# Mutating a minibinder against a GIY-YIG domain-containing protein

The target is a GIY-YIG domain-containing protein from Aetokonthos hydrillicola.

Target sequence: MYNNLSFSYVPFQTPSGNRYTYIAYLITPFTGFSHAAGNYMFAYKLPYGQWQVLYVGQTNDFAARFSNHHKLNSAIKKGATHILVRVNDNEIARKLEEFEMIAWLTPELNELLKYY

Starting binder: VKAIKGFLKMKLGRHTKEEQIEFLELWLDEIEDMMADLRAKGSDDPETRANYELAARYYLDVSELLEEVKAE

Predicted structure:
Amino acid sequence: MYNNLSFSYVPFQTPSGNRYTYIAYLITPFTGFSHAAGNYMFAYKLPYGQWQVLYVGQTNDFAARFSNHHKLNSAIKKGATHILVRVNDNEIARKLEEFEMIAWLTPELNELLKYY
Amino acid sequence: VKAIKGFLKMKLGRHTKEEQIEFLELWLDEIEDMMADLRAKGSDDPETRANYELAARYYLDVSELLEEVKAE
């Protein structure tokens, strides 16, 4: 009997009116990701279906990015339990989504706004 | 559908003027690079045109906010 990968859907509606649905995967030693391109977050779950987002990023290759991501260890130390991903092979859209999510969620581990 | 300026003004307002400028300038630099790359393609490709229009709309909103923050 083999365990299936646990996941859940996490909808975000930005104040600008954009809607993005992420898939949340539990971080385990066996959690692996495809080589797909997309946006991602390191987060932990809060009461009432809310999420605390600790880091926001984008990549053209999830598997390559997560194999050696220095912010992932920092996020785990800060309590991250999940990696949230949303596949998107449009680099322009990924970068614009990333900036919007950083501005909205002000994740602690993104250096730009860390002083607050 | 695109209220980026108003959203950014509200969200960044708890940061110092210098931090707001730093974030907005970083974002504008990235958007400028995206737009330059798309212009260099010079394509009649509909996706390239759609991506340019999307980036240009963000550029206008962010640029307008940056000017307002600098003036404060």
């Amino acid at each position: 009997m083999y365990n299936n990968l646990s996941f859940s859907y996490v909808p975000f509606q930005t104040p600008s009116g954009n809607r993005y649905t992420y898939i949340a995967y539990l971080i385990t030693p066996f959690t692996g990701f495809s080589h797909a391109a997309g946006n991602y977050m390191f987060a932990y779950k809060l009461p009432y279906g809310q999420w605390q987002v600790l880091y926001v990023g984008q990549t053209n290759d999830f598997a390559a990015r997560f194999s050696n991501h220095h912010k992932l260890n920092s996020a785990i130390k800060k309590g991250a339990t999940h990696i949230l991903v949303r596949v998107n092979d449009n680099e322009i859209a990924r970068k614009l989504e990333e900036f919007e999510m950083i501005a909205w969620l002000t994740p602690e581990l993104n250096e730009l706004l860390k002083y607050y | 559908v695109k209220a980026i300026k108003g959203f950014l003004k509200m969200k960044l307002g708890r940061h110092t003027k210098e931090e707001q400028i730093e974030f907005l300038e970083l974002w504008l630099d990235e958007i400028e690079d995206m737009m330059a790359d798309l212009r260099a393609k010079g394509s009649d490709d509909p996706e390239t045109r759609a991506n340019y229009e999307l980036a240009a709309r963000y550029y206008l909103d962010v640029s307008e906010l940056l000017e307002e923050v600098k003036a404060e």

All structures and binding effects described here are computed, not measured.

Step 1. The binder carrying lysine in place of Leu12 and phenylalanine in place of Leu54 is predicted to underperform the starting design, our first baseline. The mutations add charge to helix 1 and bulk to helix 3. Neither design docks reliably, so contacts cannot explain the loss, and both leucines stay.

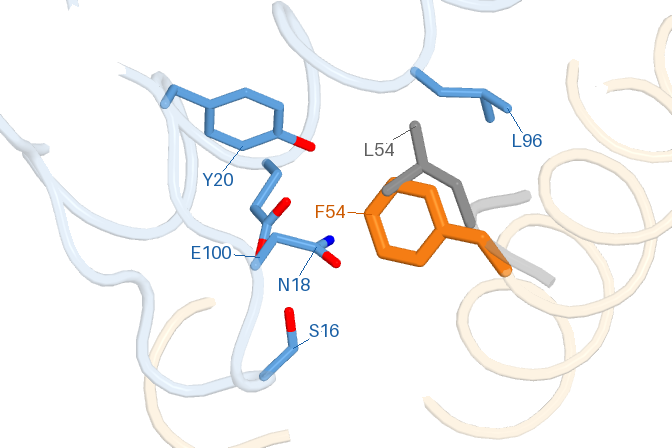
Phenylalanine (orange) in place of binder Leu54 (gray), with the old binder overlaid on the new pose and target residues, including Tyr20, Leu96 and Glu100, in blue. Each close-up shows one of several predicted models, with close polar atoms joined by dashes; the description keeps to bonds found in a majority of the models.

Step 2. Versus the baseline, the variant with methionine in place of Phe23 probably binds about equally well. Trading a ring in helix 2 for a flexible nonpolar chain leaves the binder's placement uncertain, and the mutation is set aside.

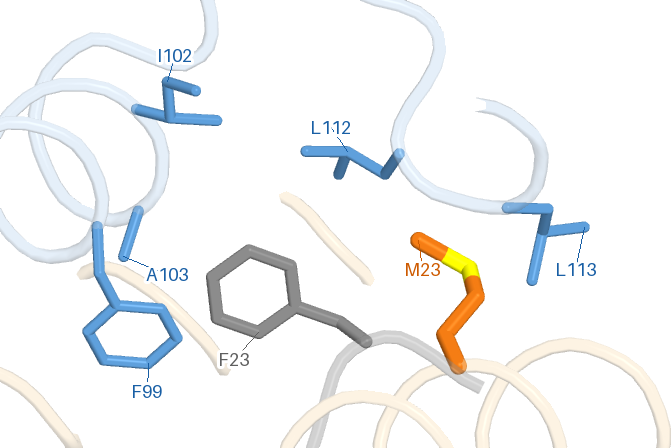
Methionine in place of binder Phe23, with target Phe99, Leu112 and Leu113.

Step 3. Tyrosine in place of His15 is modelled as an affinity-neutral change. The position lies in the loop after helix 1, but without a dependable pose neither ring can be assigned a partner. The baseline stands.

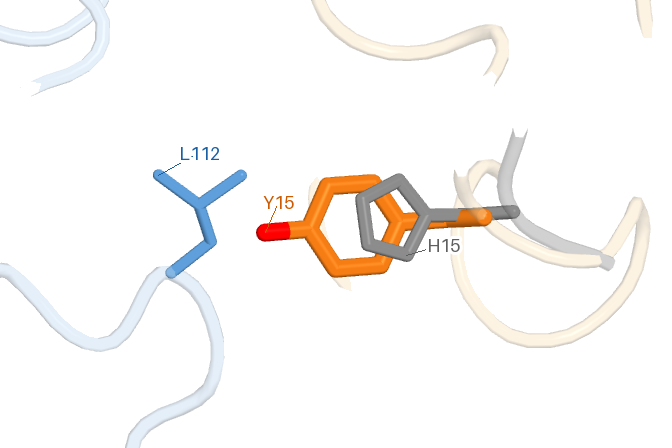
Tyrosine in place of binder His15, with target Leu112 and the old binder overlaid on the new pose.

Step 4. Putting asparagine in place of Glu22 in helix 2 and phenylalanine in place of Leu54 weakens predicted binding. Docking remains unresolved, and neither mutation is kept. Both losing pairs so far contain Phe54, which makes it suspect without isolating its effect.

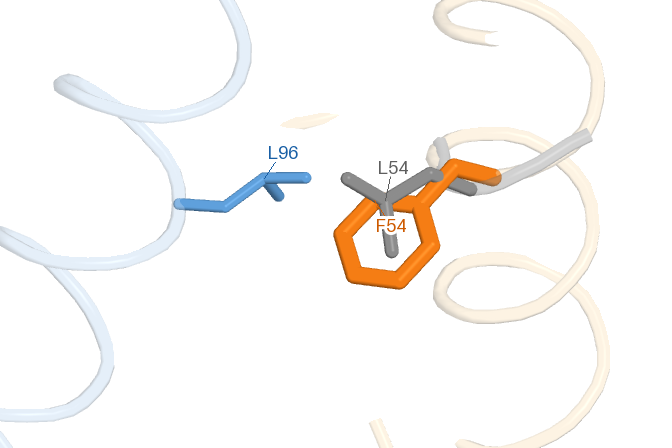
Phenylalanine in place of binder Leu54, with target Leu96.

Step 5. With tryptophan in place of both Lys11 and Asn51, binding is likely to be poorer. These large rings in helices 1 and 3 do not settle the binder on the target, so there are no trustworthy contacts to interpret. Both are discarded.

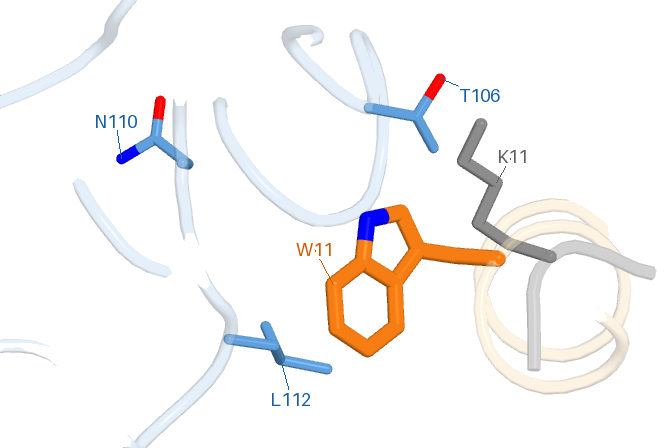
Tryptophan in place of binder Lys11, with target Thr106, Asn110 and Leu112 and the old binder overlaid on the new pose.

Step 6. The binder carrying histidine in place of Arg14 roughly matches the baseline in computed binding. The new loop residue finds no consistent partner on the target, in keeping with that result. Arg14 stays.

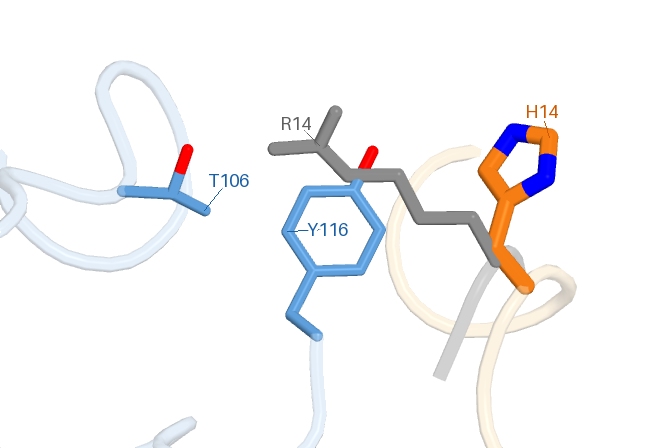
Histidine in place of binder Arg14, with target Thr106 and Tyr116.

Step 7. Versus the baseline, the variant with phenylalanine in place of Tyr58 is predicted to be the stronger binder. A well-defined pose emerges, with this helix 3 ring against target Leu96, Phe99 and Glu100. Only a hydroxyl has been removed, which suggests that a polar tip is costly to bury or hard to fit here. This variant becomes the baseline.

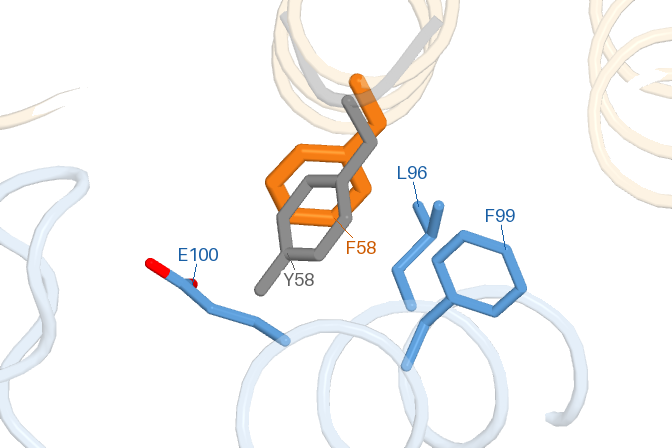
Phenylalanine in place of binder Tyr58, with target Leu96, Phe99 and Glu100 and the old binder overlaid on the new pose.

Step 8. Tyrosine in place of His15, tried on the new baseline, is modelled as an affinity-enhancing change. Histidine only grazes target Leu112, whereas the larger tyrosine rests against it, and binder Ile4 gains contact with target Phe99. The mutation is kept. It makes no clear difference in step 3, so its benefit may depend on the binder already being well seated.

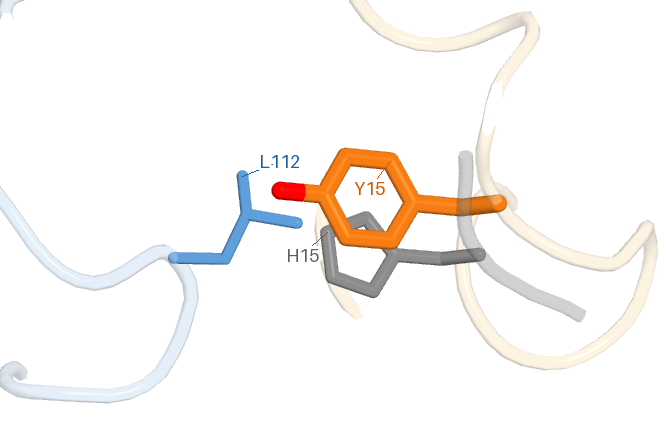
Tyrosine in place of binder His15, with target Leu112.

Step 9. Putting leucine in place of Ile31 and tyrosine in place of Leu38 greatly weakens predicted binding. In the baseline, these helix 2 residues meet target Phe99 and Ile92, respectively, while the variant has no reliable placement. Tyrosine may be too bulky beside target Ile92, but the two effects cannot be separated. Both mutations are dropped.

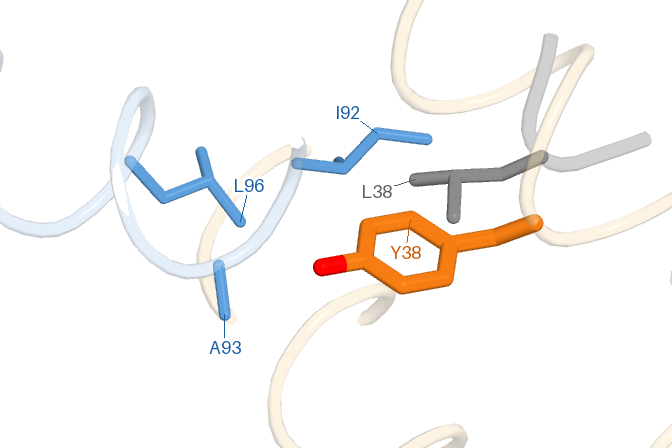
Tyrosine in place of binder Leu38, with target Ile92, Ala93 and Leu96.

Step 10. With arginine in place of Met10 and tyrosine in place of Lys11, both in helix 1, binding is expected to be better. Lys11 contacts only target Thr106, whereas tyrosine also reaches Ile102 and Leu112 and hydrogen-bonds to the backbone of target Asn110. Position 10 has no lasting contact before or after. Broader nonpolar coverage by the ring is a plausible explanation, though the gain belongs to the pair, and both carry forward.

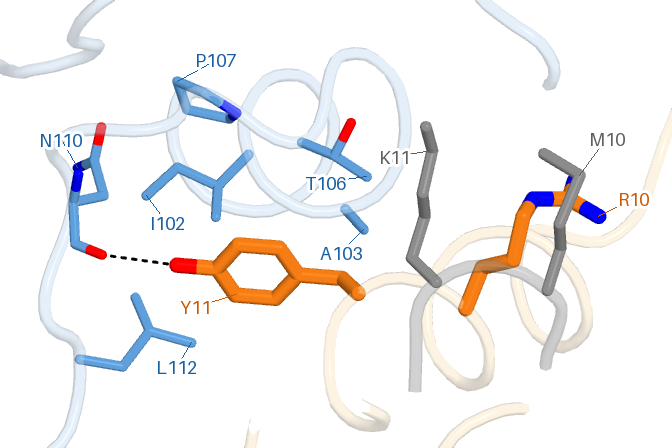
Arginine and tyrosine in place of binder Met10 and Lys11, with target Ile102, Thr106, Asn110 and Leu112.

Step 11. The binder carrying arginine in place of Tyr11 and histidine in place of Arg14 falls far short of the baseline in predicted binding. Tyr11 makes the contacts just described, and Arg14 hydrogen-bonds to the backbone of target Glu108. Without them, the pose becomes uncertain. Charge on a largely nonpolar patch, the lost hydrogen bonds, or both could be responsible. The baseline stands.

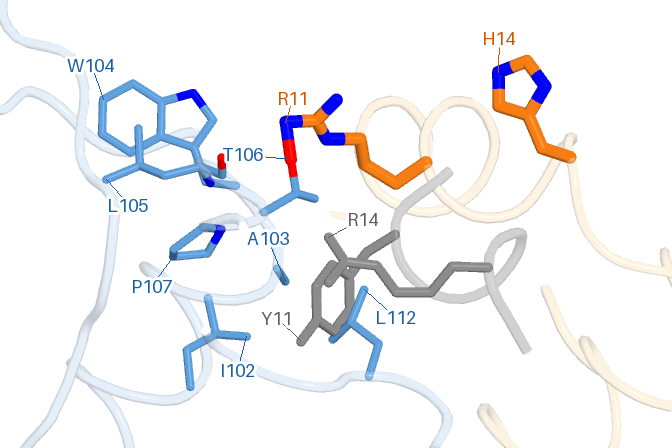
Arginine and histidine in place of binder Tyr11 and Arg14, with target Ile102, Thr106 and Leu112.

Step 12. Versus the baseline, the variant with phenylalanine in place of Ala55 and alanine in place of Phe58 is predicted to be a much weaker binder. Ala55 sits against target Leu96, while Phe58 covers target Leu96, Phe99 and Glu100. Moving the ring one turn along helix 3 leaves no convincing pose, perhaps because it crowds one site and empties the other. The swap is rejected.

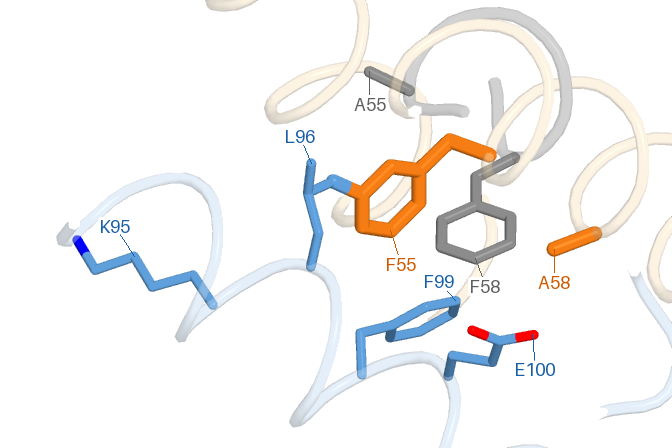
Phenylalanine and alanine in place of binder Ala55 and Phe58, with target Leu96, Phe99 and Glu100.

Step 13. Leucine in place of Asn51, in helix 3, is computed to enhance affinity. Asparagine touches target Ala93 and Leu96, but leucine touches only Ala93. Binder Lys2 also loses contact with target Pro15, and binder Glu47 loses its hydrogen bond to target Asn90. These changes do not explain the gain, although a nonpolar side chain may suit this surface better. Leu51 is kept.

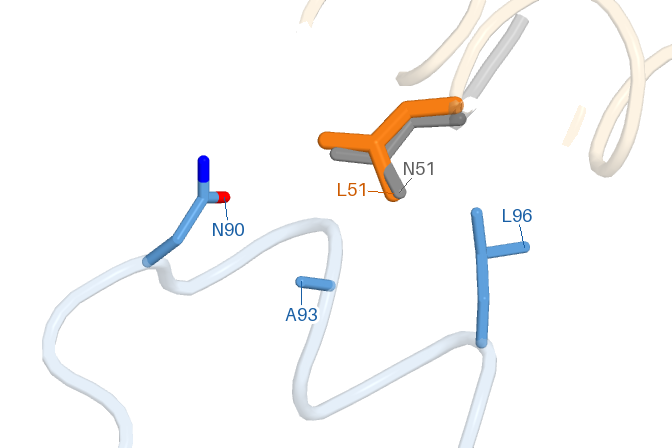
Leucine in place of binder Asn51, with target Asn90, Ala93 and Leu96.

Step 14. Valine in place of Met34 weakens modelled binding. From helix 2, methionine spans target Ile92, Lys95 and Leu96, while the shorter valine reaches only Leu96. Binder Tyr15 also loses a hydrogen bond to the backbone of target Leu112. New contacts from binder Lys2, Leu26 and Trp27 to target Pro15, Tyr115 and Ile102, respectively, apparently fail to compensate. Reach seems to matter here, and Met34 stays.

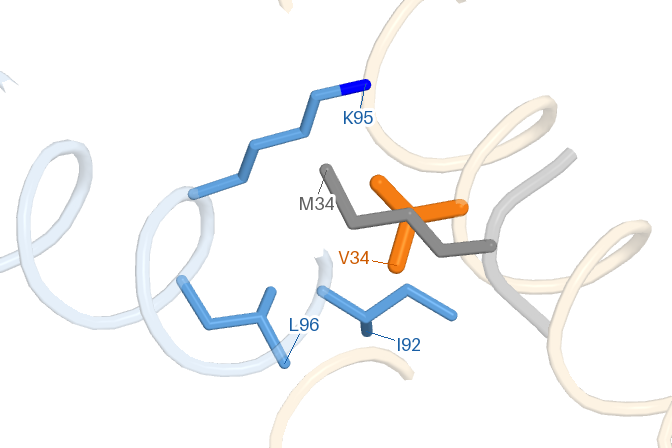
Valine in place of binder Met34, with target Ile92, Lys95 and Leu96.

Step 15. With leucine in place of both Tyr11 and Ile31, binding is expected to improve. Leu11 covers target Ile102, Thr106 and Leu112 just as tyrosine does, and the earlier hydrogen bond to target Asn110 is already absent from this baseline. Ile31 now lacks a regular partner, while Leu31 brushes target Leu96. Binder Phe23 also gains contact with target Phe99. Both mutations are kept, with neither credited alone. Leu31 is tolerated here, which points toward Tyr38 as the likelier problem in step 9.

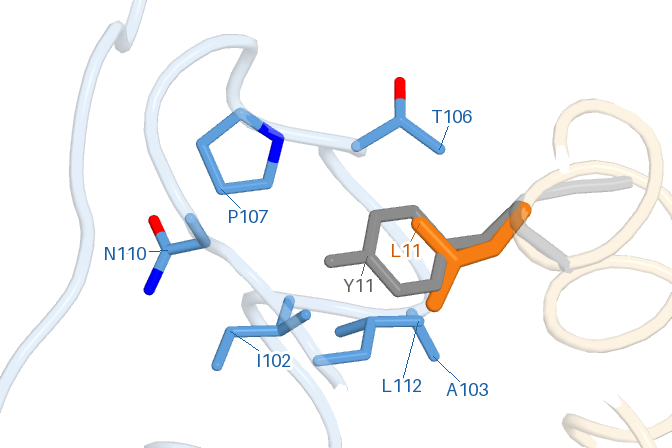
Leucine in place of binder Tyr11, with target Ile102, Thr106 and Leu112.

Step 16. The binder carrying serine in place of Arg10 and phenylalanine in place of Leu51 is predicted to underperform the baseline by a wide margin. By now Arg10 hydrogen-bonds to the backbone of target Trp104, and Leu51 lies against target Ala93. The variant no longer docks dependably: serine may be too short for that bond, or the ring too large for its site. Neither is kept.

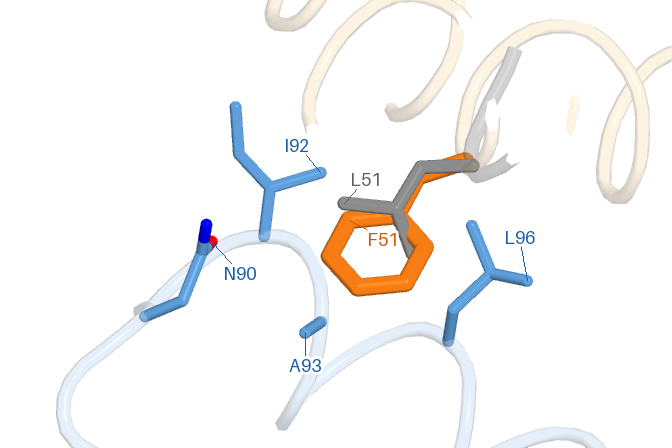
Phenylalanine in place of binder Leu51, with target Ile92, Ala93 and Leu96.

Step 17. Versus the baseline, the variant with glutamate in place of Phe7 and glutamine in place of Phe23 is predicted to bind more strongly. In helix 1, Glu7 retains the ring's contacts with target Pro15, Ala103 and Trp104. Gln23 gives up target Phe99 but stays against Leu112 and Leu113, adding a hydrogen bond to the latter's backbone. The binder's N-terminus also shifts: Lys2 moves its backbone hydrogen bond from target Pro15 to Ser16 and takes over from Val1 against that serine, while Ile4 meets target Pro15. Better polar pairing may contribute, though neither mutation is tested alone. Both are kept.

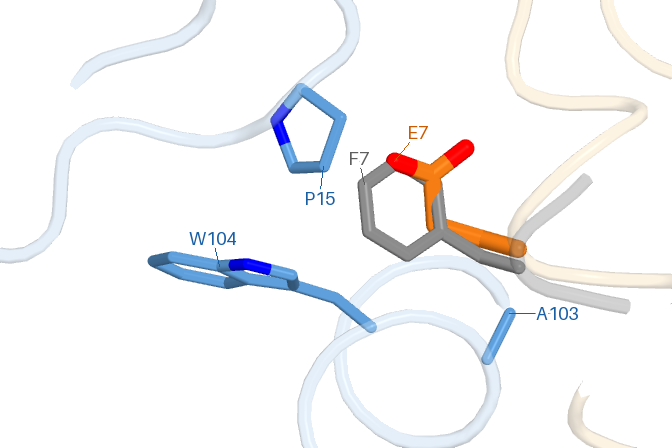
Glutamate in place of binder Phe7, with target Pro15, Ala103 and Trp104.

The best design is the one from step 17, which has a confidently modelled interface and far better predicted binding than the start. It carries Glu7, Arg10, Leu11, Tyr15, Gln23, Leu31, Leu51 and Phe58.

Final binder: VKAIKGELKRLLGRYTKEEQIEQLELWLDELEDMMADLRAKGSDDPETRALYELAARFYLDVSELLEEVKAE

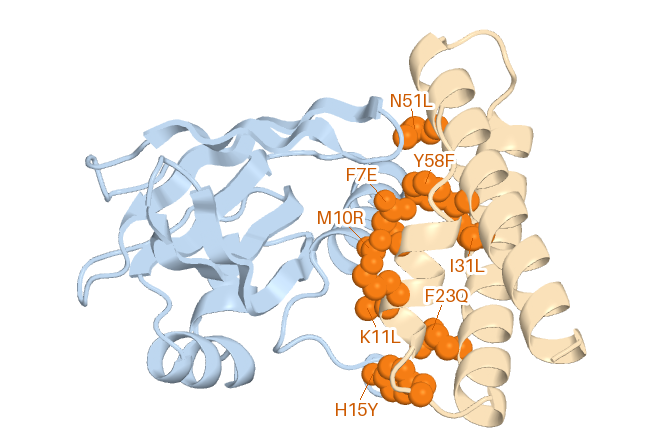
The final complex, with the target in pale blue, the binder in pale orange and side chains that differ from the start as orange spheres.

Against this target, the predictions favor nonpolar side chains fitted along the helical face running from Ile92 to Trp104. At binder position 58 they prefer phenylalanine to tyrosine against target Leu96, Phe99 and Glu100. Binder Ile4, Leu8 and Trp27 also surround target Phe99. Around target Ile92 to Leu96, the favored binder offers a long methionine at 34, leucines at 38, 51 and 54, and a small alanine at 55.

Toward the target's following loop, the predictions favor leucine or tyrosine at binder position 11, tyrosine at 15 against target Leu112, and glutamine at 23 bonding to the backbone of target Leu113. Glutamine succeeds alongside glutamate at 7, so not every contact needs to be hydrophobic.

The predictions argue against shortening binder Met34 to valine or restoring the hydroxyl at 58. With less certainty, because the evidence comes from paired mutations, they also disfavor removing the ring at 58, placing arginine or tryptophan at 11, and adding aromatic bulk at 38, 51, 54 or 55.